Mutating a minibinder against a bacterial periplasmic heavy metal sensor

Target, a periplasmic heavy metal sensor: MSVKKTLWIFLLSLLLGSAPAWADPWKEAKDPRERSRERIQMMKIWKMTEVLKLDREGAARFIAVNNYYEETRRKVRHDFNEDIQRVRNILRDMNPPERELKDLVIRLKNRKKEINDLENKQLEEEMNLLKPEQQARYFLFQIDFRREMEDIIREVQGERPPRPGFEKPPERIR

Starting minibinder: MSRRKREIIEILEEILDELFYIINALYEYVEKNPDANSDKIIAIIDALYDIYMAVAPVRKKVKEE

Co-folded model of the target and the binder:
């Protein structure tokens, strides 16, 4: 296990025993799950502006486009999840109503298509704000992000053995 | 820039990168696995985020000299 993973494990163990009590202007009156989502979105956006080497004005435009599509997709995903929950409830019945299931399936398919269309539009609009080198950095960041996330999740689930302690981690774009 | 200063910056960058990916991985896990422990994991995410935000300006200050 690498030194980085050992550090992560020790940090996690230490923090499980205490609740943080920091004075944070974002802390009040928000659902903790929603607050965390907003913080993580902001952290990811700022990381992207750093990787893309955007100046203040370029960062502002990129953040505005990113926020629009993230919020718009979140609304569609929320509606999708509501329809999924309704399907789960209906299927607990031995004789679920076929017409309602058919209508829900049609809506689910349409919302999935809508999410995919929004992802494609977001890619196009964000790329239009970037020079070719920045466009390349954008793709590398997205690939590295997905790879690192999948590696961490698979290790937690036990589907993939931990990397040997002396193996060099994959190179990351900075 | 001195050798020791470069080494400190590299360590800070590694810490920030590890925190970034761990925070995002924990959040994705919570989204996919809502259960009784989700509130505790959200609290851990918040604590790690606070550490990230405390470390990020230190790296910037050391880099600027």
């Amino acid at each position: 296990m690498s030194v980085k993973k050992t550090l992560w494990i020790f940090l996690l163990s230490l923090l499980l025993g205490s609740a943080p009590a920091w004075a944070d202007p974002w802390k009040e009156a928000k659902d903790p799950r929603e607050r965390s989502r907003e913080r993580i979105q902001m952290m990811k956006i700022w990381k992207m502006t750093e990787v893309l080497k955007l100046d203040r004005e370029g960062a502002a435009r990129f953040i505005a486009v990113n926020n629009y599509y993230e919020e718009t997709r979140r609304k569609v995903r929320h509606d999708f999840n509501e329809d999924i929950q309704r399907v789960r409830n209906i299927l607990r019945d031995m004789n679920p109503p076929e017409r309602e299931l058919k209508d829900l399936v049609i809506r689910l398919k349409n919302r999935k298509k809508e999410i995919n269309d929004l992802e494609n539009k977001q890619l196009e609009e964000e790329m239009n704000l970037l020079k070719p080198e920045q466009q390349a950095r954008y793709f590398l960041f997205q690939i590295d992000f997905r790879r690192e996330m999948e590696d961490i999740i698979r290790e937690v689930q036990g589907e993939r053995p931990p990397r040997p302690g002396f193996e060099k981690p994959p190179e990351r774009i900075r | 820039m001195s050798r020791r200063k470069r080494e400190i910056i590299e360590i800070l960058e590694e810490i920030l990168d590890e925190l970034f990916y761990i925070i995002n991985a924990l959040y994705e896990y919570v989204e996919k696995n809502p259960d009784a422990n989700s509130d505790k994991i959200i609290a851990i995410i918040d604590a790690l985020y606070d550490i990230y935000m405390a470390v990020a300006p230190v790296r910037k200050k050391v880099k600027e000299e």

All structures and binding outcomes here were predicted by computation, and none was measured.

Design 1 introduced E13N, F20M and I22T into the binder's first helix. E13 had formed a salt bridge with target R174, F20 had nestled among target M43, K44, K47, F141 and F145, and I22 had grazed target I152. The variant was predicted to bind about as well, so the starting design remained the template. The binder shifted and lost its salt bridges to target R172 and R174, but M20 kept target M43, K47 and F145. Flexible, nonpolar methionine apparently could stand in for the ring.

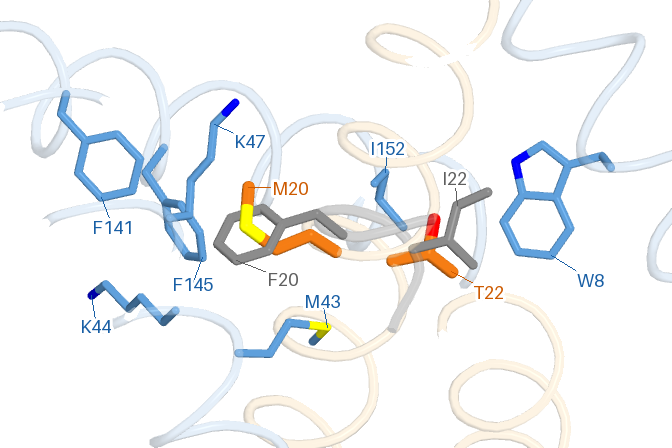
F20M and I22T near target W8, M43, K47, F145 and I152, with old side chains gray, new ones orange and target residues blue. Only one of the repeated predictions is pictured each time, with dashes for its possible hydrogen bonds; the text counts only contacts that most of the models share.

Design 2 combined I23V, D50I and Y52V. I23 had rested on target I40 and M43, while in the second helix D50 had paired with target R39 and Y52 had touched target M43. What the mutations did to predicted binding was weaken it, and they were dropped. No reliable binding arrangement emerged. Trimming two side chains around target M43 may have cost nonpolar contact, though no single mutation could be blamed.

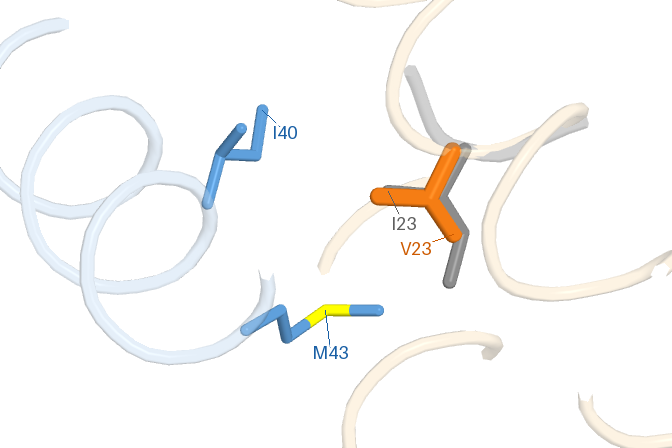
I23V beside target I40 and M43.

Design 3 carried Y21E, I22F and I45L. Y21 had lain against target F145, E148 and R172, I22 had brushed target I152, and I45 had met target I40. Predicted affinity worsened greatly, and the template stayed. The binder could not be placed with confidence. Plausibly, glutamate at position 21 removed an aromatic surface and brought negative charge close to target E148.

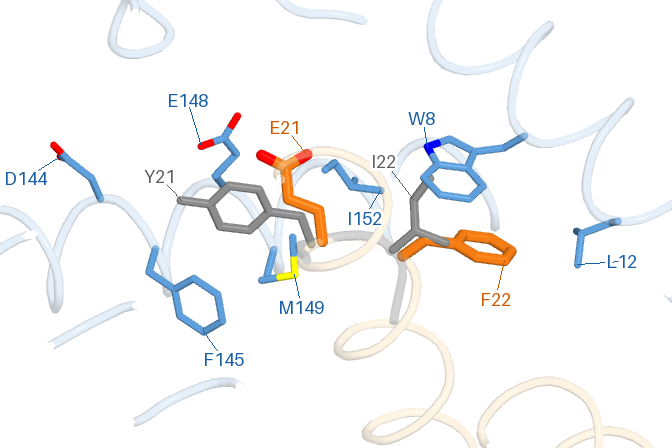
Y21E and I22F near target W8, F145, E148 and I152.

Design 4 made E13Y, D17E and Y49Q. E13 had paired with target R174, D17 with target K47 and R174, and Y49 had leaned on target R39 and M43. The variant was predicted to bind about as well and was not adopted. Y13 lay against target R174, E17 bridged target K47 and R172, and Q49 touched target R39 while hydrogen bonding to the backbone of target S36. The new contacts seemingly made up for the old.

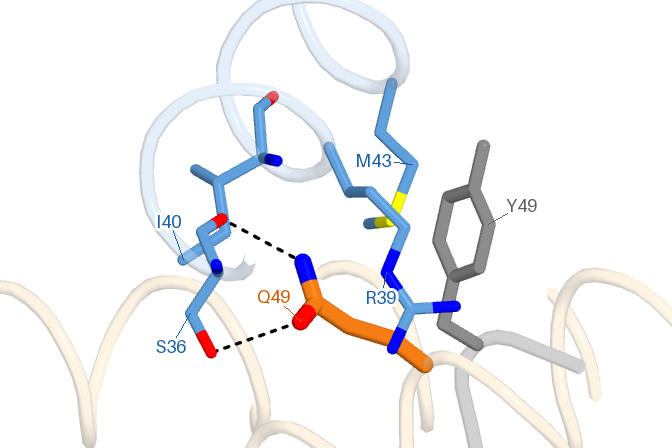
Y49Q among target S36, R39, I40 and M43.

Design 5 changed the first helix with E18S, N24S and Y27L. E18 had formed a salt bridge with target R172, N24 had touched target F145 and M149, and Y27 had covered target R37 and I40. The effect on predicted binding was to weaken it, so the template was kept. The modelled complex was too uncertain to read. All three side chains shrank, perhaps leaving too little surface against the target.

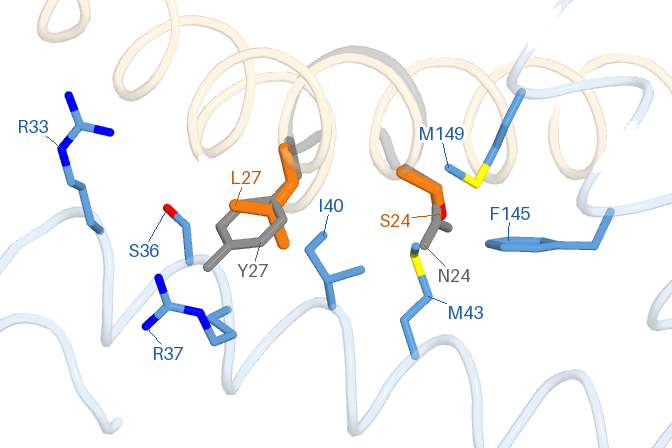
N24S and Y27L near target R37, I40, F145 and M149.

Design 6 brought together E13K, F20L and L48R. E13 had paired with target R174, F20 had occupied the patch around target M43 and F145, and L48, in the second helix, had made no lasting target contact. The variant was predicted to bind far worse and was discarded. It had no dependable placement. K13 may have repelled target R174, and a charge at position 48 may have disturbed the binder's own packing.

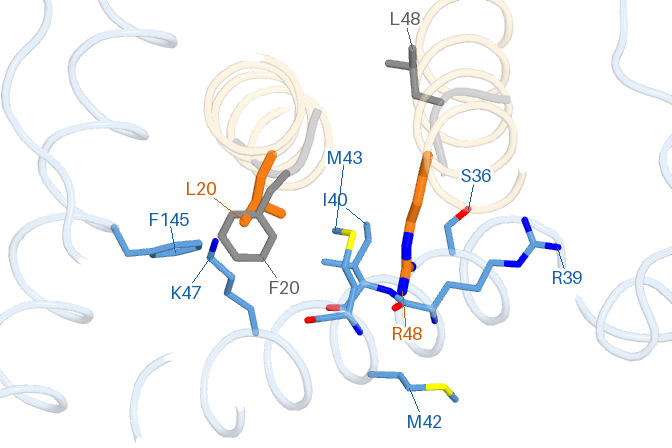
F20L and L48R, overlaid on the template's pose, near target R39, M43, K47 and F145.

Design 7 introduced I22T, Y49F and A56F. I22 had grazed target I152, Y49 had rested on target R39 and M43, and A56, in the second helix, had lacked a steady partner. Predicted affinity improved, and this design became the template. F49 kept the same partners, T22 skimmed target W8 and I152, and F56 made no consistent contact. Losing the hydroxyl might suit the nonpolar surface of target M43, but the contacts did not explain the gain.

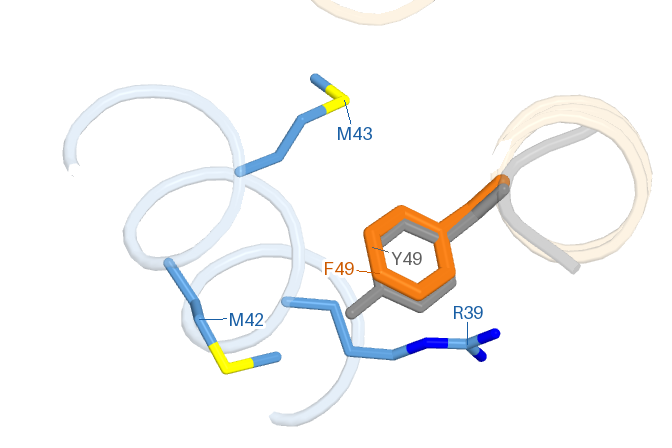
Y49F beside target R39, M42 and M43.

Design 8 paired A36P with D46R. A36, in the binder's loop, had made no steady target contact, whereas D46 had hydrogen bonded to target S36 and formed a salt bridge with target R39. What the pair did to predicted binding was weaken it, and neither was kept. P36 stayed clear of the target, and R46 only brushed target P32, S36 and R39. Reversing the charge beside an arginine was the likelier cause, despite new polar contacts elsewhere.

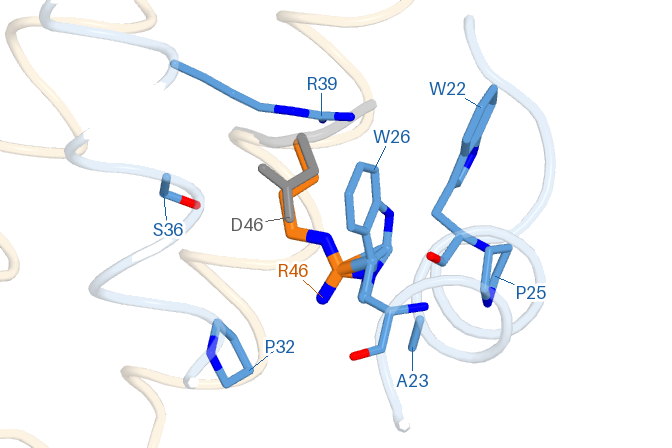
D46R near target W22, P32, S36 and R39.

Design 9 carried E18D, F20Y and Y21E. E18 had touched target K4 and paired with target R172, F20 had sat among target M43, K47, F141 and F145, and Y21 had met target F145, E148 and R172. Computed affinity fell sharply, leaving the template in place. No trustworthy complex emerged. Y21E was again a suspect, although burying a hydroxyl at position 20 could also have been costly.

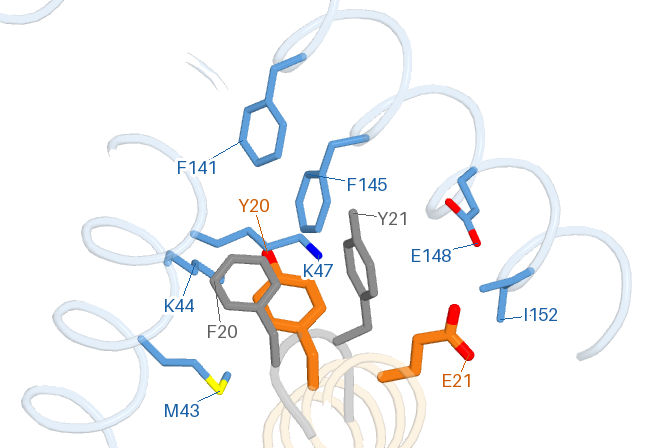
F20Y and Y21E near target M43, K47, F141, F145 and E148.

Design 10 made F49Y and A54P in the second helix. F49 had lain against target R39 and M43, and A54 had no regular target contact. The variant was predicted to bind far worse and was set aside. Its position on the target was uncertain. Since the starting design had accommodated Y49, proline was the probable cause: it lacks the backbone hydrogen bond donor that a helix needs.

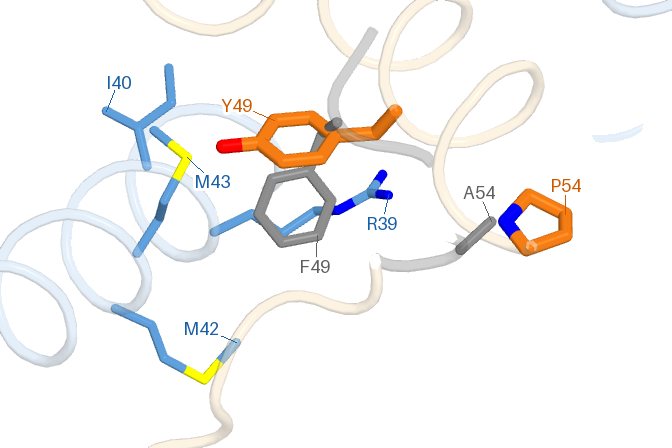
F49Y and A54P, overlaid on the template's pose, with target R39, I40, M42 and M43.

Design 11 combined Y21Q, E28Y and A36S. Y21 had contacted target F145, E148 and R172, E28 had lain along target M149 and I153, and A36 had no steady partner. Their effect on predicted binding was to weaken it greatly, and all were dropped. The new contacts could not be read reliably. Glutamine is neutral, so if position 21 was responsible, losing tyrosine mattered even without charge repulsion.

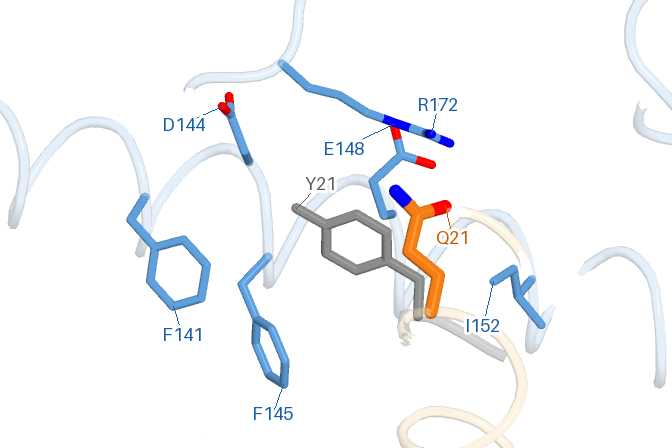
Y21Q, overlaid on the template's pose, near target F145, E148 and R172.

Design 12 introduced E18R and I23A. E18 had touched target K4 and formed a salt bridge with target R172, and I23 had pressed against target I40 and M43. Predicted affinity rose, making this the new template. R18 had no steady partner, A23 retained only target M43, and binder M53 gained contact with target W46. A smaller residue at position 23 may have let the helices settle differently, though the mutations were not tested separately.

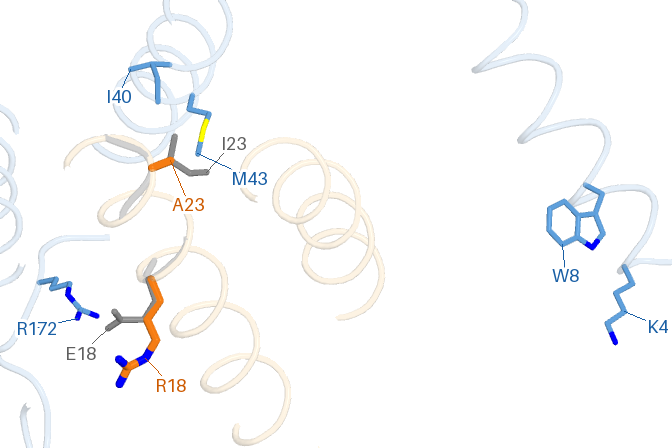
E18R and I23A with target K4, W8, I40, M43 and R172.

Design 13 carried A23Y, I45W and F49Y. A23 had touched target M43, I45 had met target I40, and F49 had covered target R39, M42 and M43. The variant was predicted to bind far worse, so the template stood. Y23 hydrogen bonded to target S36 and reached target R39, I40 and M43, W45 touched target S36, and Y49 lost target M43. The binder shifted, and its E14 lost salt bridges to target R172 and R174. The bulky rings probably gained local contact at the expense of overall fit.

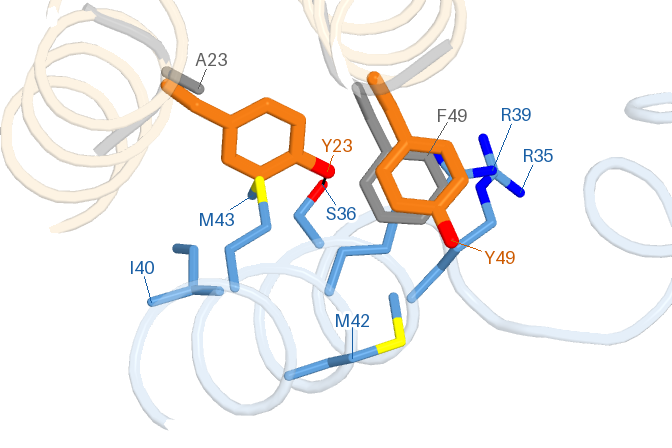
A23Y and F49Y near target S36, R39, I40 and M43, with the template overlaid on the new pose.

Design 14 made E13A, E14K and R59M. E13 had touched target R174, E14 had bridged target R172 and R174, and R59 had paired with target E50. Modelled affinity dropped steeply, and the mutations were discarded. A13 and K14 had no lasting contacts, M59 only grazed target E50, and binder D17 also lost both target arginines. Removing complementary charges from both helices was the likely reason.

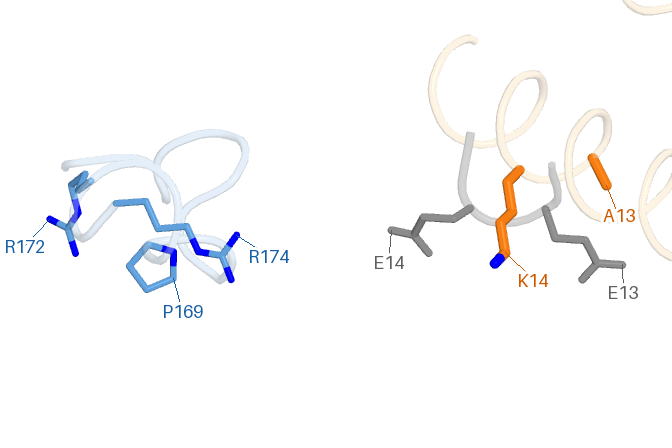
E14K and E13A near target P169, R172 and R174.

Design 15 combined V30A, P34V and D50L. V30 in the first helix and P34 in the loop had both skimmed target R33, and D50 had paired with target R39. The variant was predicted to bind about as well, and the template was unchanged. The backbone of A30 hydrogen bonded to target R33, as did binder S38, while V34 still only brushed it and L50 had no steady contact. The lost salt bridge appeared either dispensable or compensated.

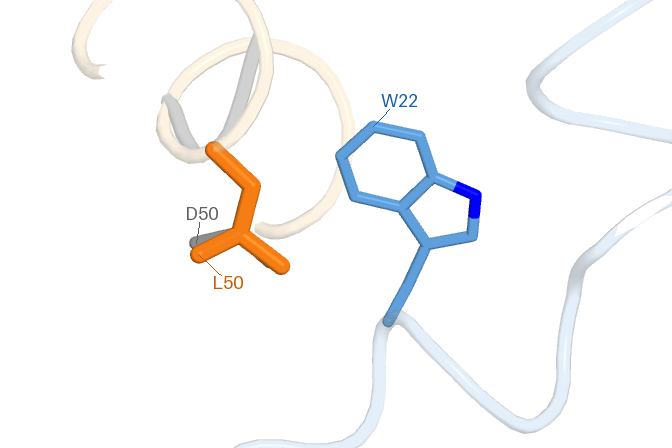
D50L with target W22, the template overlaid on the new pose.

Design 16 introduced Y21F, A23R and E28K. Y21 had rested on target F145, E148 and R172, A23 on target M43, and E28 on target M149. What these did to predicted binding was weaken it severely, and none was retained. No convincing placement was found. Arginine may have crowded position 23, as tyrosine seemingly had, but the missing hydroxyl at 21 or the reversed charge at 28 could have contributed.

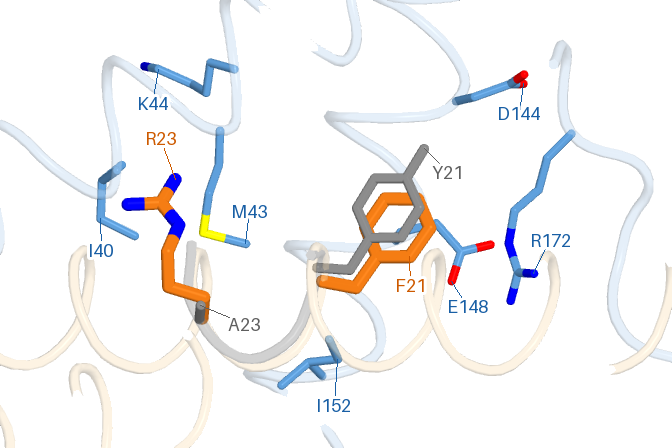
Y21F and A23R, overlaid on the template's pose, near target I40, M43, E148 and R172.

Design 17 made F20M, N24A and A25G. F20 had sat among target M43, K44, K47, F141 and F145, N24 had touched target I40, K44, F145 and M149, and A25 had met target M149 and I152. Predicted affinity improved, and this design became the template. M20 held target M43, K47 and F145, A24 kept target F145 and M149, and G25 made only glancing contacts. Although some contacts were lost elsewhere, binder R18 gained a salt bridge to target E148, and binder Y27 and E28 reached target R33 and I153, respectively. Together, the smaller side chains may have let the first helix sit more snugly.

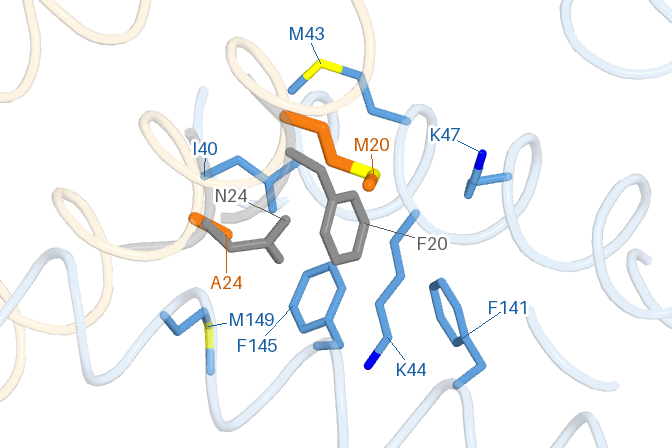
F20M and N24A among target I40, M43, K47, F145 and M149.

Design 18 paired D46S with F49K. D46 had formed salt bridges with target R35 and R39, and F49 had covered target R39, M42 and M43. The variant was predicted to bind worse and was not kept. The binder shifted, S46 had no steady partner, and K49 lay along target S36, I40 and M43 with its charge close to target R39. Removing an acid and adding a base probably suited this positive patch poorly.

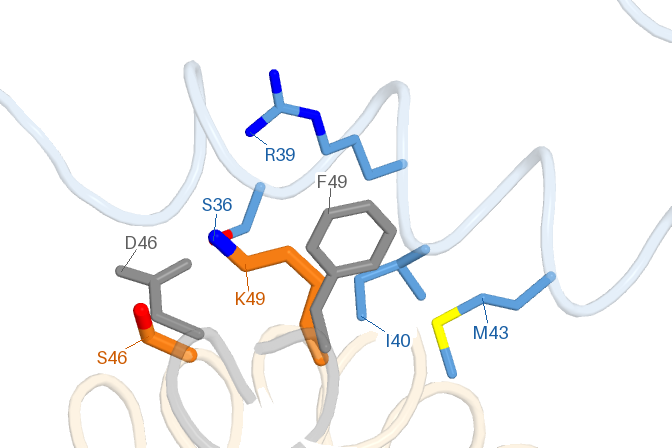
F49K and D46S near target S36, R39, I40 and M43, with the template overlaid on the new pose.

The best overall was design 17, which carried E18R, F20M, I22T, I23A, N24A, A25G, Y49F and A56F. It was predicted to bind far better than the starting design, with a confidently modelled interface.

Final sequence: MSRRKREIIEILEEILDRLMYTAAGLYEYVEKNPDANSDKIIAIIDALFDIYMAVFPVRKKVKEE

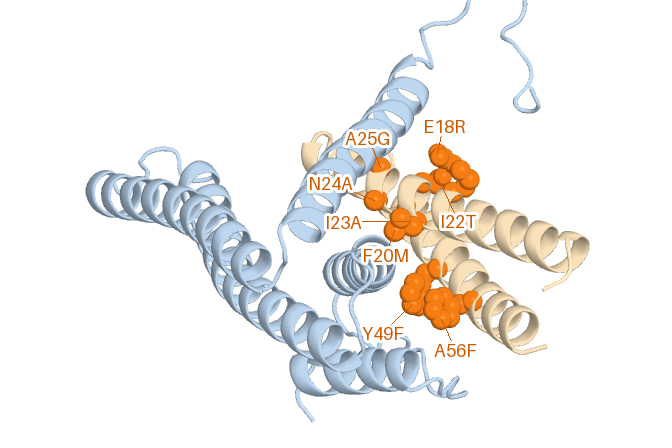
The whole final complex, with the target pale blue, the binder pale orange and side chains that differ from the start as orange spheres.

Against this target, the predictions favored a closely fitting nonpolar center flanked by complementary charges. On the binder's first helix, that meant methionine or phenylalanine at position 20 against target M43 and F145, tyrosine at 21 against target F145 and E148, and small residues at 23 to 25 facing target I40 and M149. Binder Y27 covered target R37 and I40, while binder E28 and Y29 met target I153. On the second helix, F49 and Y52 lay against target M43, and in the final model binder M53 reached target F10 and binder F56 reached target L14 and W46.

The favored charges were acids at binder positions 14 and 17, near target K47, R172 and R174, an acid at 46 for target R35 and R39, and arginines at 18 and 59 for target E148 and E50. Binder positions 13 and 50 seemed more forgiving. The predictions disfavored designs that replaced Y21, put bulk at 23, placed positive charge at 14, 46, 48 or 49, or introduced proline into the second helix. Because the mutations always came in groups, each of these preferences remained an inference.